The target is a TraR/DksA family transcriptional regulator from an unclassified Streptomyces.

Target sequence: MIMDSPHPEHPPHELSVQQARQWLAREREALQAQLADAERGDQWSESTLLATRTASAQELLTEIDQAAQRLEDGVFGTCERCEKDIPVERLEIRPYVRFCVSCQGLPA

Starting nanobody (both chains numbered sequentially): EVQLVESGGGLVQTGDSLRLSCAASGSTISSGVSAWFRQAPGKQRELVARVISADITYYADFAKVRFTISRDTAKQTVYLQMSSLRPEDTAVYYCAVSYKGQDYWGQGTQVTVSS

The predicted pose of the binder on its target:
């Protein structure tokens, strides 16, 4: 062994294509379930808040579908601007992120 | 600058409930992703739950029934309510947020569940 790492625990392992596909499918399922509940109108009385949540969920579904397409195209986890790998920690927080930290915030 | 401070961990018994808190300093939690991860000794870190814009939530299979993630935008705090705790829930729990394209991680809070 292997000397101690400066970090108290190892960084997250490499994200496989199969793991990424499972993550995106579960996120999609969760969003679809929340949209189905909102469309039934069985949650609460405020229609404006419901409309805002529905629009946000639909926007996120679009982002997830686009990430799934990147996965099938073989470019998932690669920054769309500089083409370097996006750190797994960043993808674990948000699997549909398109840019690495260095390229984040730049206009498209 | 965002700093995340987890609290609420500790030693509890099987079956207990525990609420973890993650306070964000000088930033907003409302506009991005907030998440809880955990890492048990000798295991890889794993997602527990995440909440996304408009309070859309996702849970790992082991957490779906027993854990609830939420956030209070007025207090800039993310919570993880844990119920029916089991010894296999023993881990360091980490808060993570994505804000303005930056990722932030807390230092972790230890949860130990005795049999």
């Amino acid at each position: 062994m292997i000397m101690d790492s400066p970090h108290p625990e190892h960084p997250p392992h490499e994200l496989s294509v199969q793991q990424a596909r499972q993550w995106l499918a579960r996120e999609r399922e969760a969003l679809q379930a929340q949209l189905a509940d909102a469309e039934r109108g069985d949650q609460w009385s405020e229609s404006t808040l419901l409309a805002t949540r529905t629009a946000s969920a639909q926007e996120l579904l679009t982002e997830i579908d686009q990430a799934a397409q990147r996965l099938e195209d073989g470019v998932f986890g690669t920054c769309e601007r500089c083409e370097k790998d996006i750190p797994v920690e960043r993808l674990e927080i948000r699997p549909y992120v398109r840019f690495c930290v260095s390229c984040q915030g730049l206009p498209a | 600058e965002v700093q995340l401070v987890e609290s609420g961990g500790g030693l509890v018994q099987t079956g207990d409930s525990l609420r973890l808190s993650c306070a964000a300093s000088g930033s907003t939690i409302s506009s991005g992703v907030s998440a809880w991860f955990r890492q048990a000794p000798g295991k890889q870190r794993e997602l527990v739950a995440r909440v996304i814009s408009a309070d859309i939530t996702y849970y790992a299979d082991f957490a779906k029934v027993r854990f609830t993630i939420s956030r209070d935008t007025a207090k800039q705090t993310v919570y993880l309510q844990m119920s029916s705790l089991r010894p296999e829930d023993t881990a360091v729990y980490y808060c993570a947020v994505s804000y303005k394209g930056q990722d932030y991680w807390g230092q972790g809070t230890q949860v130990t569940v005795s049999s």

All structures and binding effects here came from prediction, not laboratory measurement.

## Variant 1: positions 54 and 57

With tyrosine in place of Ala54 and serine in place of Thr57, both in CDR2, predicted binding was on par with the parent sequence, which was kept. Tyr54 extended alanine's contact with target Arg53 to its neighbours Thr52 and Ser56, and Ser57 made a backbone hydrogen bond to target Gln34. Lost contacts with target Ile93 may have offset these gains.

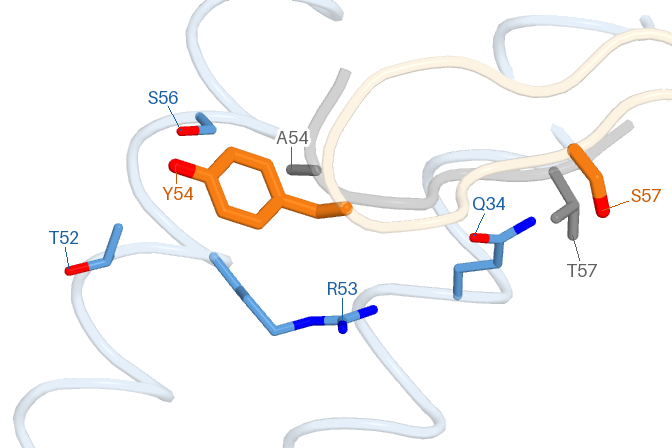
Tyr54 and Ser57 near target Gln34, Thr52, Arg53 and Ser56, with old side chains gray, new ones orange and target residues blue. The close-ups each come from a single predicted structure, whose polar contacts are dashed; the text goes by what most predictions agree on, which may be fewer bonds.

## Variant 2: positions 98 and 100

Asparagine in place of Ser98 and aspartate in place of Lys100, both in CDR3, tied with the parent on predicted affinity and were dropped. Serine had grazed target Ile93, and asparagine also brushed target Arg90 and Arg94. Position 100 had no steady partner with either charge.

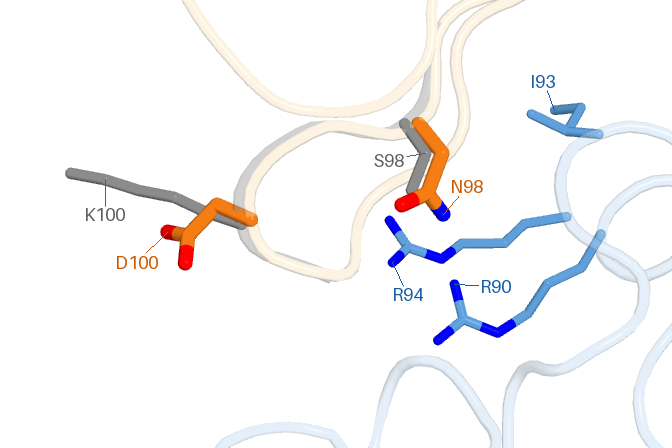
The Asn98 and Asp100 swaps, with target Arg90, Ile93 and Arg94.

## Variant 3: positions 31 and 54

Carrying threonine in place of Ser31 (CDR1) and aspartate in place of Ala54, the modelled complex appeared more stable, and this became the parent sequence. Position 31 made no lasting contact before or after. Asp54, like alanine, lay against target Arg53. Their opposite charges may have helped, but no salt bridge appeared and neither swap was tested alone.

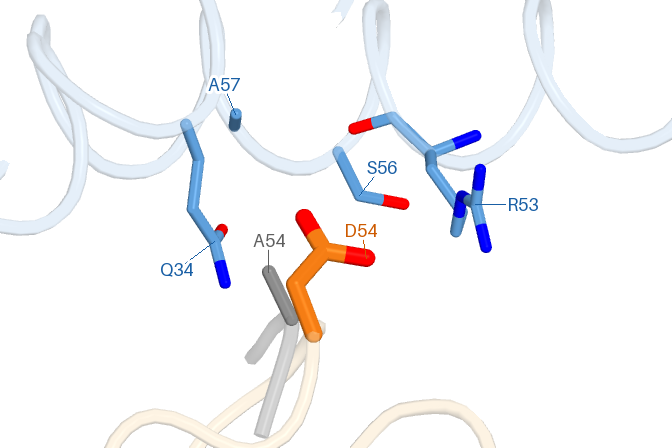
Asp54 near target Gln34, Arg53, Ser56 and Ala57, with the old binder overlaid on the new pose.

## Variant 4: positions 52 and 101

Arginine in place of Ile52 (CDR2) with phenylalanine in place of Gly101 (CDR3) greatly diminished predicted binding, leaving no reliable pose. Ile52 had rested against target Glu27, and Gly101 had made a backbone hydrogen bond to target Arg90. Either larger side chain might have crowded the interface.

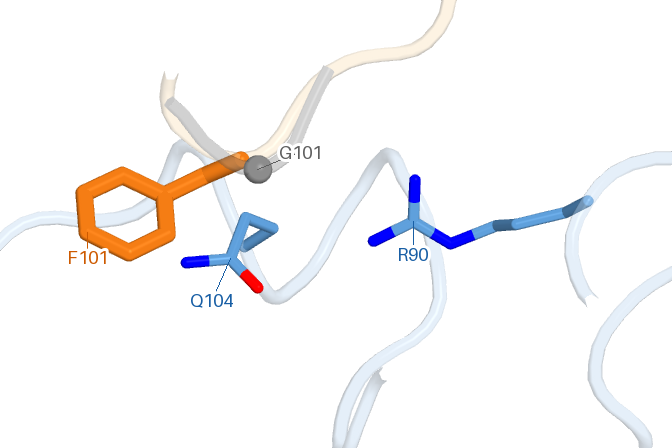
Phe101 overlaid on the earlier pose, near target Arg90 and Gln104.

## Variant 5: position 58

The variant with glutamate in place of Tyr58, in CDR2, was expected to bind far more weakly than the parent and could not be placed with confidence. Tyrosine had leaned on target Trp23. Trading that aromatic contact for a negative charge near target Glu27 was plausibly costly in this parent.

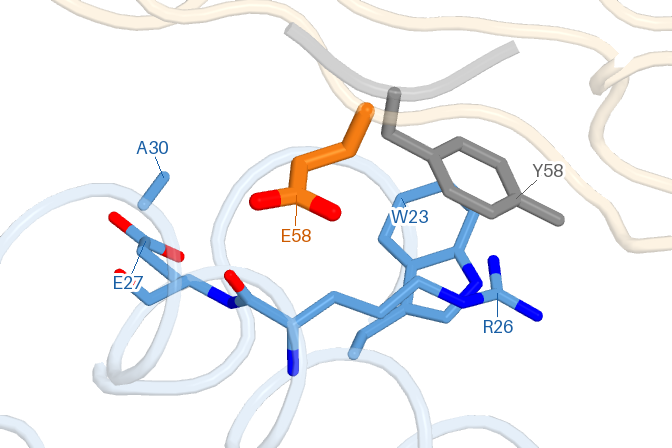
Glu58 with target Trp23, Arg26, Glu27 and Ala30.

## Variant 6: positions 50 and 103

Lysine in place of Arg50 (CDR2) with phenylalanine in place of Asp103 (CDR3) lost heavily on predicted affinity, and no dependable complex emerged. Arg50 had formed a salt bridge with target Glu27 and hydrogen bonds to the target backbone at Glu92 and Ile93. Asp103 had paired with target Arg90. Lysine lacks arginine's branched hydrogen-bonding head and phenylalanine lacks charge, so either could have been responsible.

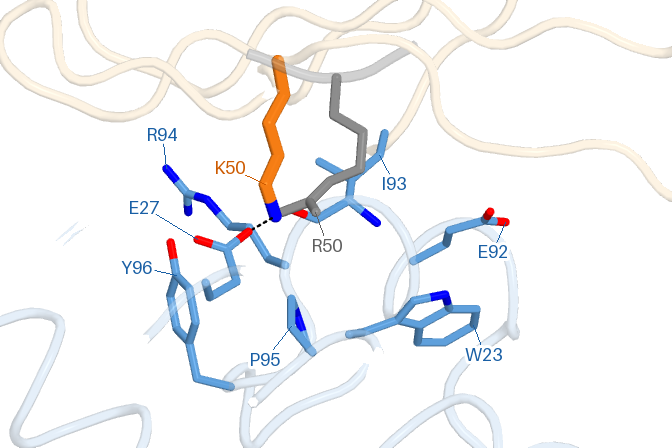
Lys50 with target Trp23, Glu27 and Glu92 through Tyr96.

## Variant 7: positions 53 and 54

With glycine in place of both Ser53 and Asp54, the modelled complex appeared far less stable and its arrangement was uncertain. Ser53 had only skimmed target Ser56 and Leu60, while Asp54 had contacted target Arg53. Adjacent glycines may also have loosened CDR2.

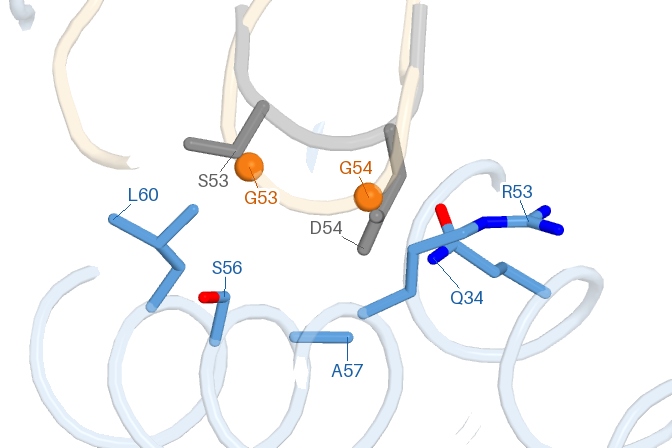
Gly53 and Gly54 near target Gln34, Arg53, Ser56, Ala57 and Leu60.

## Variant 8: position 98

Judged against the parent, asparagine in place of Ser98 improved predicted binding and was carried forward. Both residues lay against target Arg94. Binder Gln102 gained contact with target Gln104, while binder Val33 lost target Ile93, an exchange that did not clearly explain the gain. The earlier tie with Asn98 had involved another parent and a second swap.

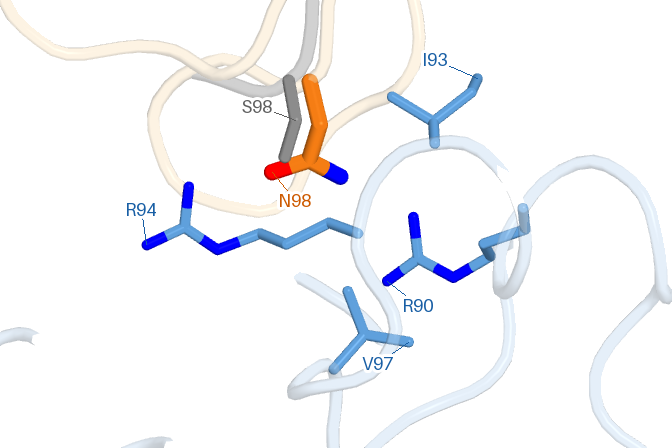
Asn98 with target Arg90, Ile93, Arg94 and Val97.

## Variant 9: positions 97 and 101

Phenylalanine in place of Val97 and isoleucine in place of Gly101, both in CDR3, gave much weaker expected binding and no trustworthy pose. Val97 had lightly touched target Ile93, and Gly101 had bonded through its backbone to target Arg90. Position 101 may have lacked room for bulk, though it was again not changed alone.

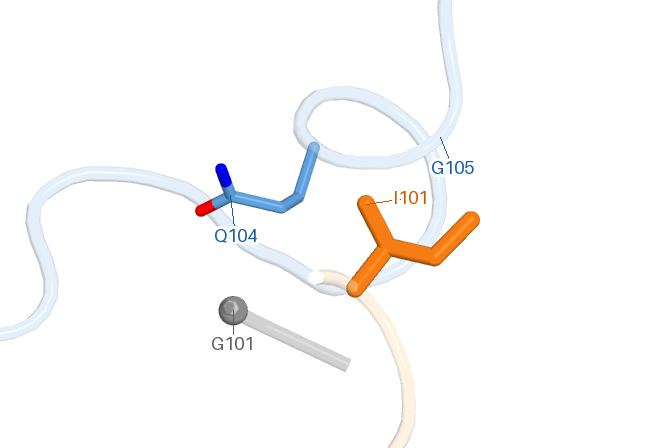
Ile101 near target Gln104 and Gly105.

## Variant 10: positions 53 and 58

Glutamine in place of Ser53 with glutamate in place of Tyr58 won on predicted affinity and became the parent sequence. Where serine had just reached target Leu60, the longer Gln53 nestled against target Leu31 and Leu60 and hydrogen-bonded with target Arg53. Glu58 kept tyrosine's contact with target Trp23, adding a hydrogen bond to it and a salt bridge to target Arg26, despite the like charge of target Glu27 nearby.

Glu58 alone had fared badly, so its value apparently depended on context, perhaps Gln53 or the recently adopted Asn98.

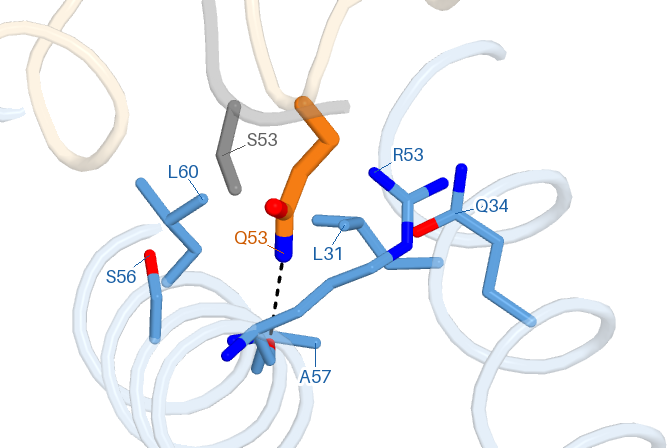
Gln53 among target Leu31, Gln34, Arg53, Ser56, Ala57 and Leu60.

## Variant 11: positions 31 and 103

Carrying alanine in place of Thr31 and serine in place of Asp103, the computed complex appeared much less stable, with no convincing pose. Thr31 had no steady partner, so losing the salt bridge from Asp103 to target Arg90 was the likelier, though unproven, cause.

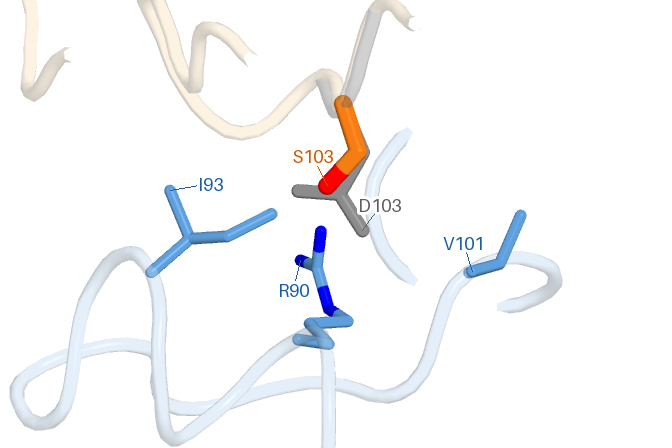
Ser103 overlaid on the earlier pose, near target Arg90, Ile93 and Val101.

## Variant 12: positions 30 and 100

Threonine in place of Ser30 (CDR1) with glutamine in place of Lys100 diminished predicted binding and was not kept. Position 30 still lacked steady contact, and glutamine, like lysine, only grazed target Gln104. The cost may have been indirect, since binder Leu47, Gln53 and Ile56 lost contact with target Glu92, Leu31 and Glu27, respectively.

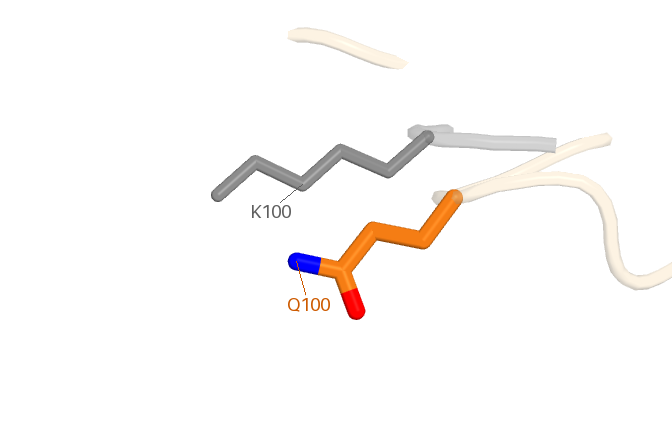
Gln100, with no target residue close enough to draw.

## Variant 13: position 56

The variant with serine in place of Ile56, in CDR2, was expected to bind far more weakly than the parent. Isoleucine had covered target Glu27, Ala30 and Leu31, whereas small, polar serine merely brushed target Arg26. The binder shifted, and its Arg50 lost target Pro95 and Tyr96, suggesting that hydrophobic bulk here helped seat the interface.

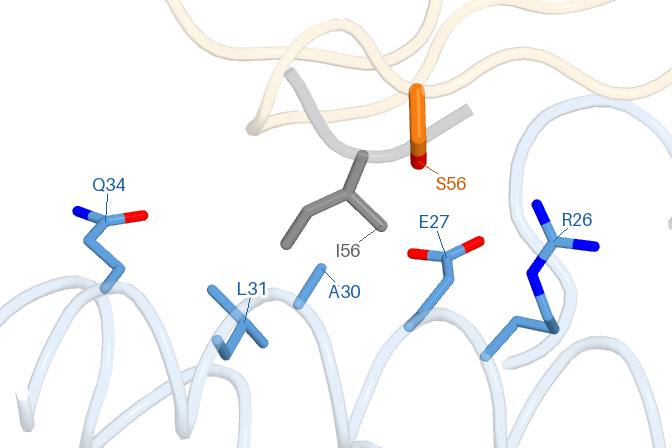
Ser56 with target Arg26, Glu27, Ala30, Leu31 and Gln34.

## Variant 14: positions 30 and 102

Threonine in place of both Ser30 and Gln102 (CDR3) tied on predicted affinity, leaving the parent unchanged. Thr30 came lightly against target Thr52. Thr102 traded glutamine's firmer contact with target Gln104 for glancing ones with it and target Arg90, while binder Asp103 gained target Ile93.

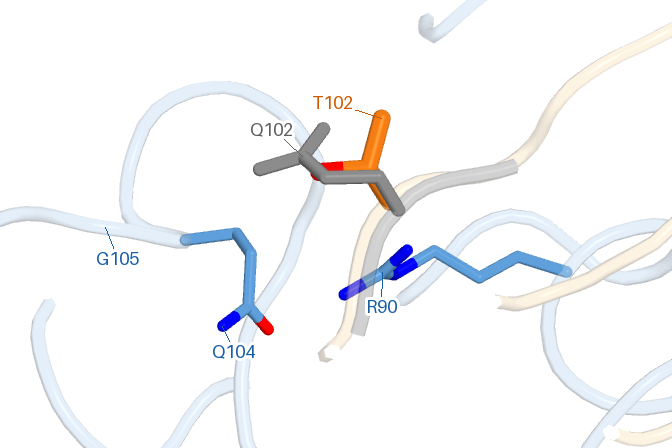
Thr102 near target Arg90, Gln104 and Gly105.

## Variant 15: position 30

With threonine in place of Ser30 alone, the modelled complex appeared about as stable as the parent, which was retained. Serine had no steady contact, and threonine only skimmed target Thr52. This pointed to Gln100, alone or combined with Thr30, as the source of the loss in variant 12.

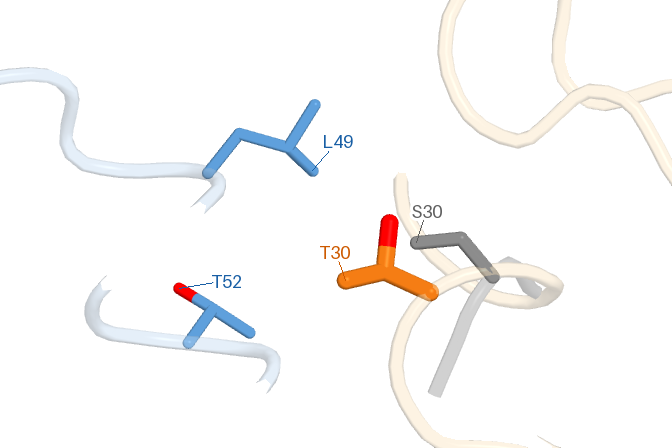
Thr30 near target Leu49 and Thr52.

## Variant 16: position 50

Serine in place of Arg50 sharply diminished predicted binding, and no credible pose remained. Arginine had contacted target Trp23 and Pro95, paired with target Glu27, and hydrogen-bonded to target Tyr96 and the backbone of Glu92 and Ile93. Short, uncharged serine presumably could not span this network.

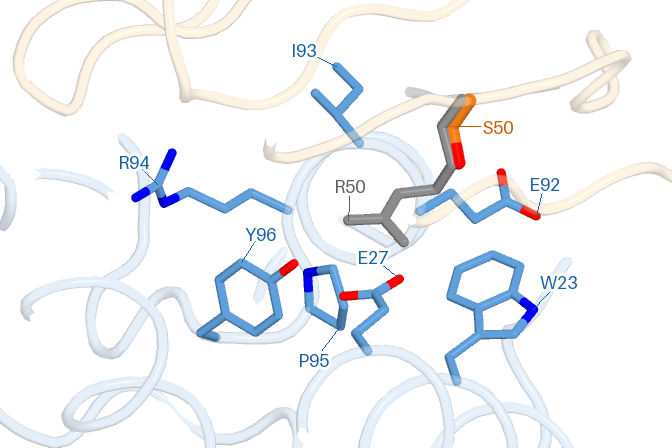
Ser50 overlaid on the earlier pose, near target Trp23, Glu27 and Glu92 through Tyr96.

## Variant 17: positions 52 and 103

Aspartate in place of Ile52 with leucine in place of Asp103 gave far weaker expected binding and an unresolved pose. The first put an acid where isoleucine had touched target Glu27, inviting repulsion. The second removed the charge paired with target Arg90. Their effects could not be separated.

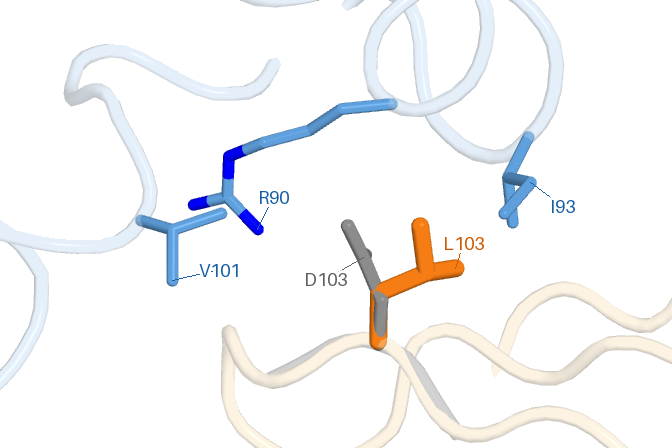
Leu103 overlaid on the earlier pose, near target Arg90, Ile93 and Val101.

## What the predictions favored

Variant 10 was the best overall, with far better predicted binding than the start and a confidently modelled interface. It carried Thr31, Gln53, Asp54, Glu58 and Asn98.

Final sequence: EVQLVESGGGLVQTGDSLRLSCAASGSTISTGVSAWFRQAPGKQRELVARVIQDDITEYADFAKVRFTISRDTAKQTVYLQMSSLRPEDTAVYYCAVNYKGQDYWGQGTQVTVSS

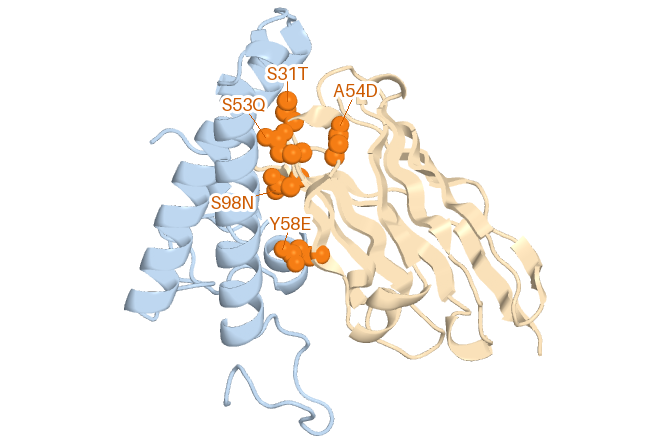
The final complex, with the target pale blue, the binder pale orange and changed side chains as orange spheres.

The predictions most clearly favored arginine at binder position 50, linking target Glu27 to the Glu92–Tyr96 stretch, and hydrophobic isoleucine at 56, over target Ala30 and Leu31. Binder Val33, Phe37, Ala96 and Trp105 supplied nonpolar cover for target Ile93, and asparagine at 98 was preferred to serine beside target Arg94.

Acidic binder residues faced the target's arginines: Asp55 at Arg53, Glu58 at Arg26 and Asp103 at Arg90. Glu58 was favored only alongside Asn98 and the long, polar Gln53.

The predictions argued against serine at 50 or 56. Less certainly, because the swaps came in pairs, they disfavored charge at 52, glycines at 53 and 54, bulk at 101 and loss of the acid at 103.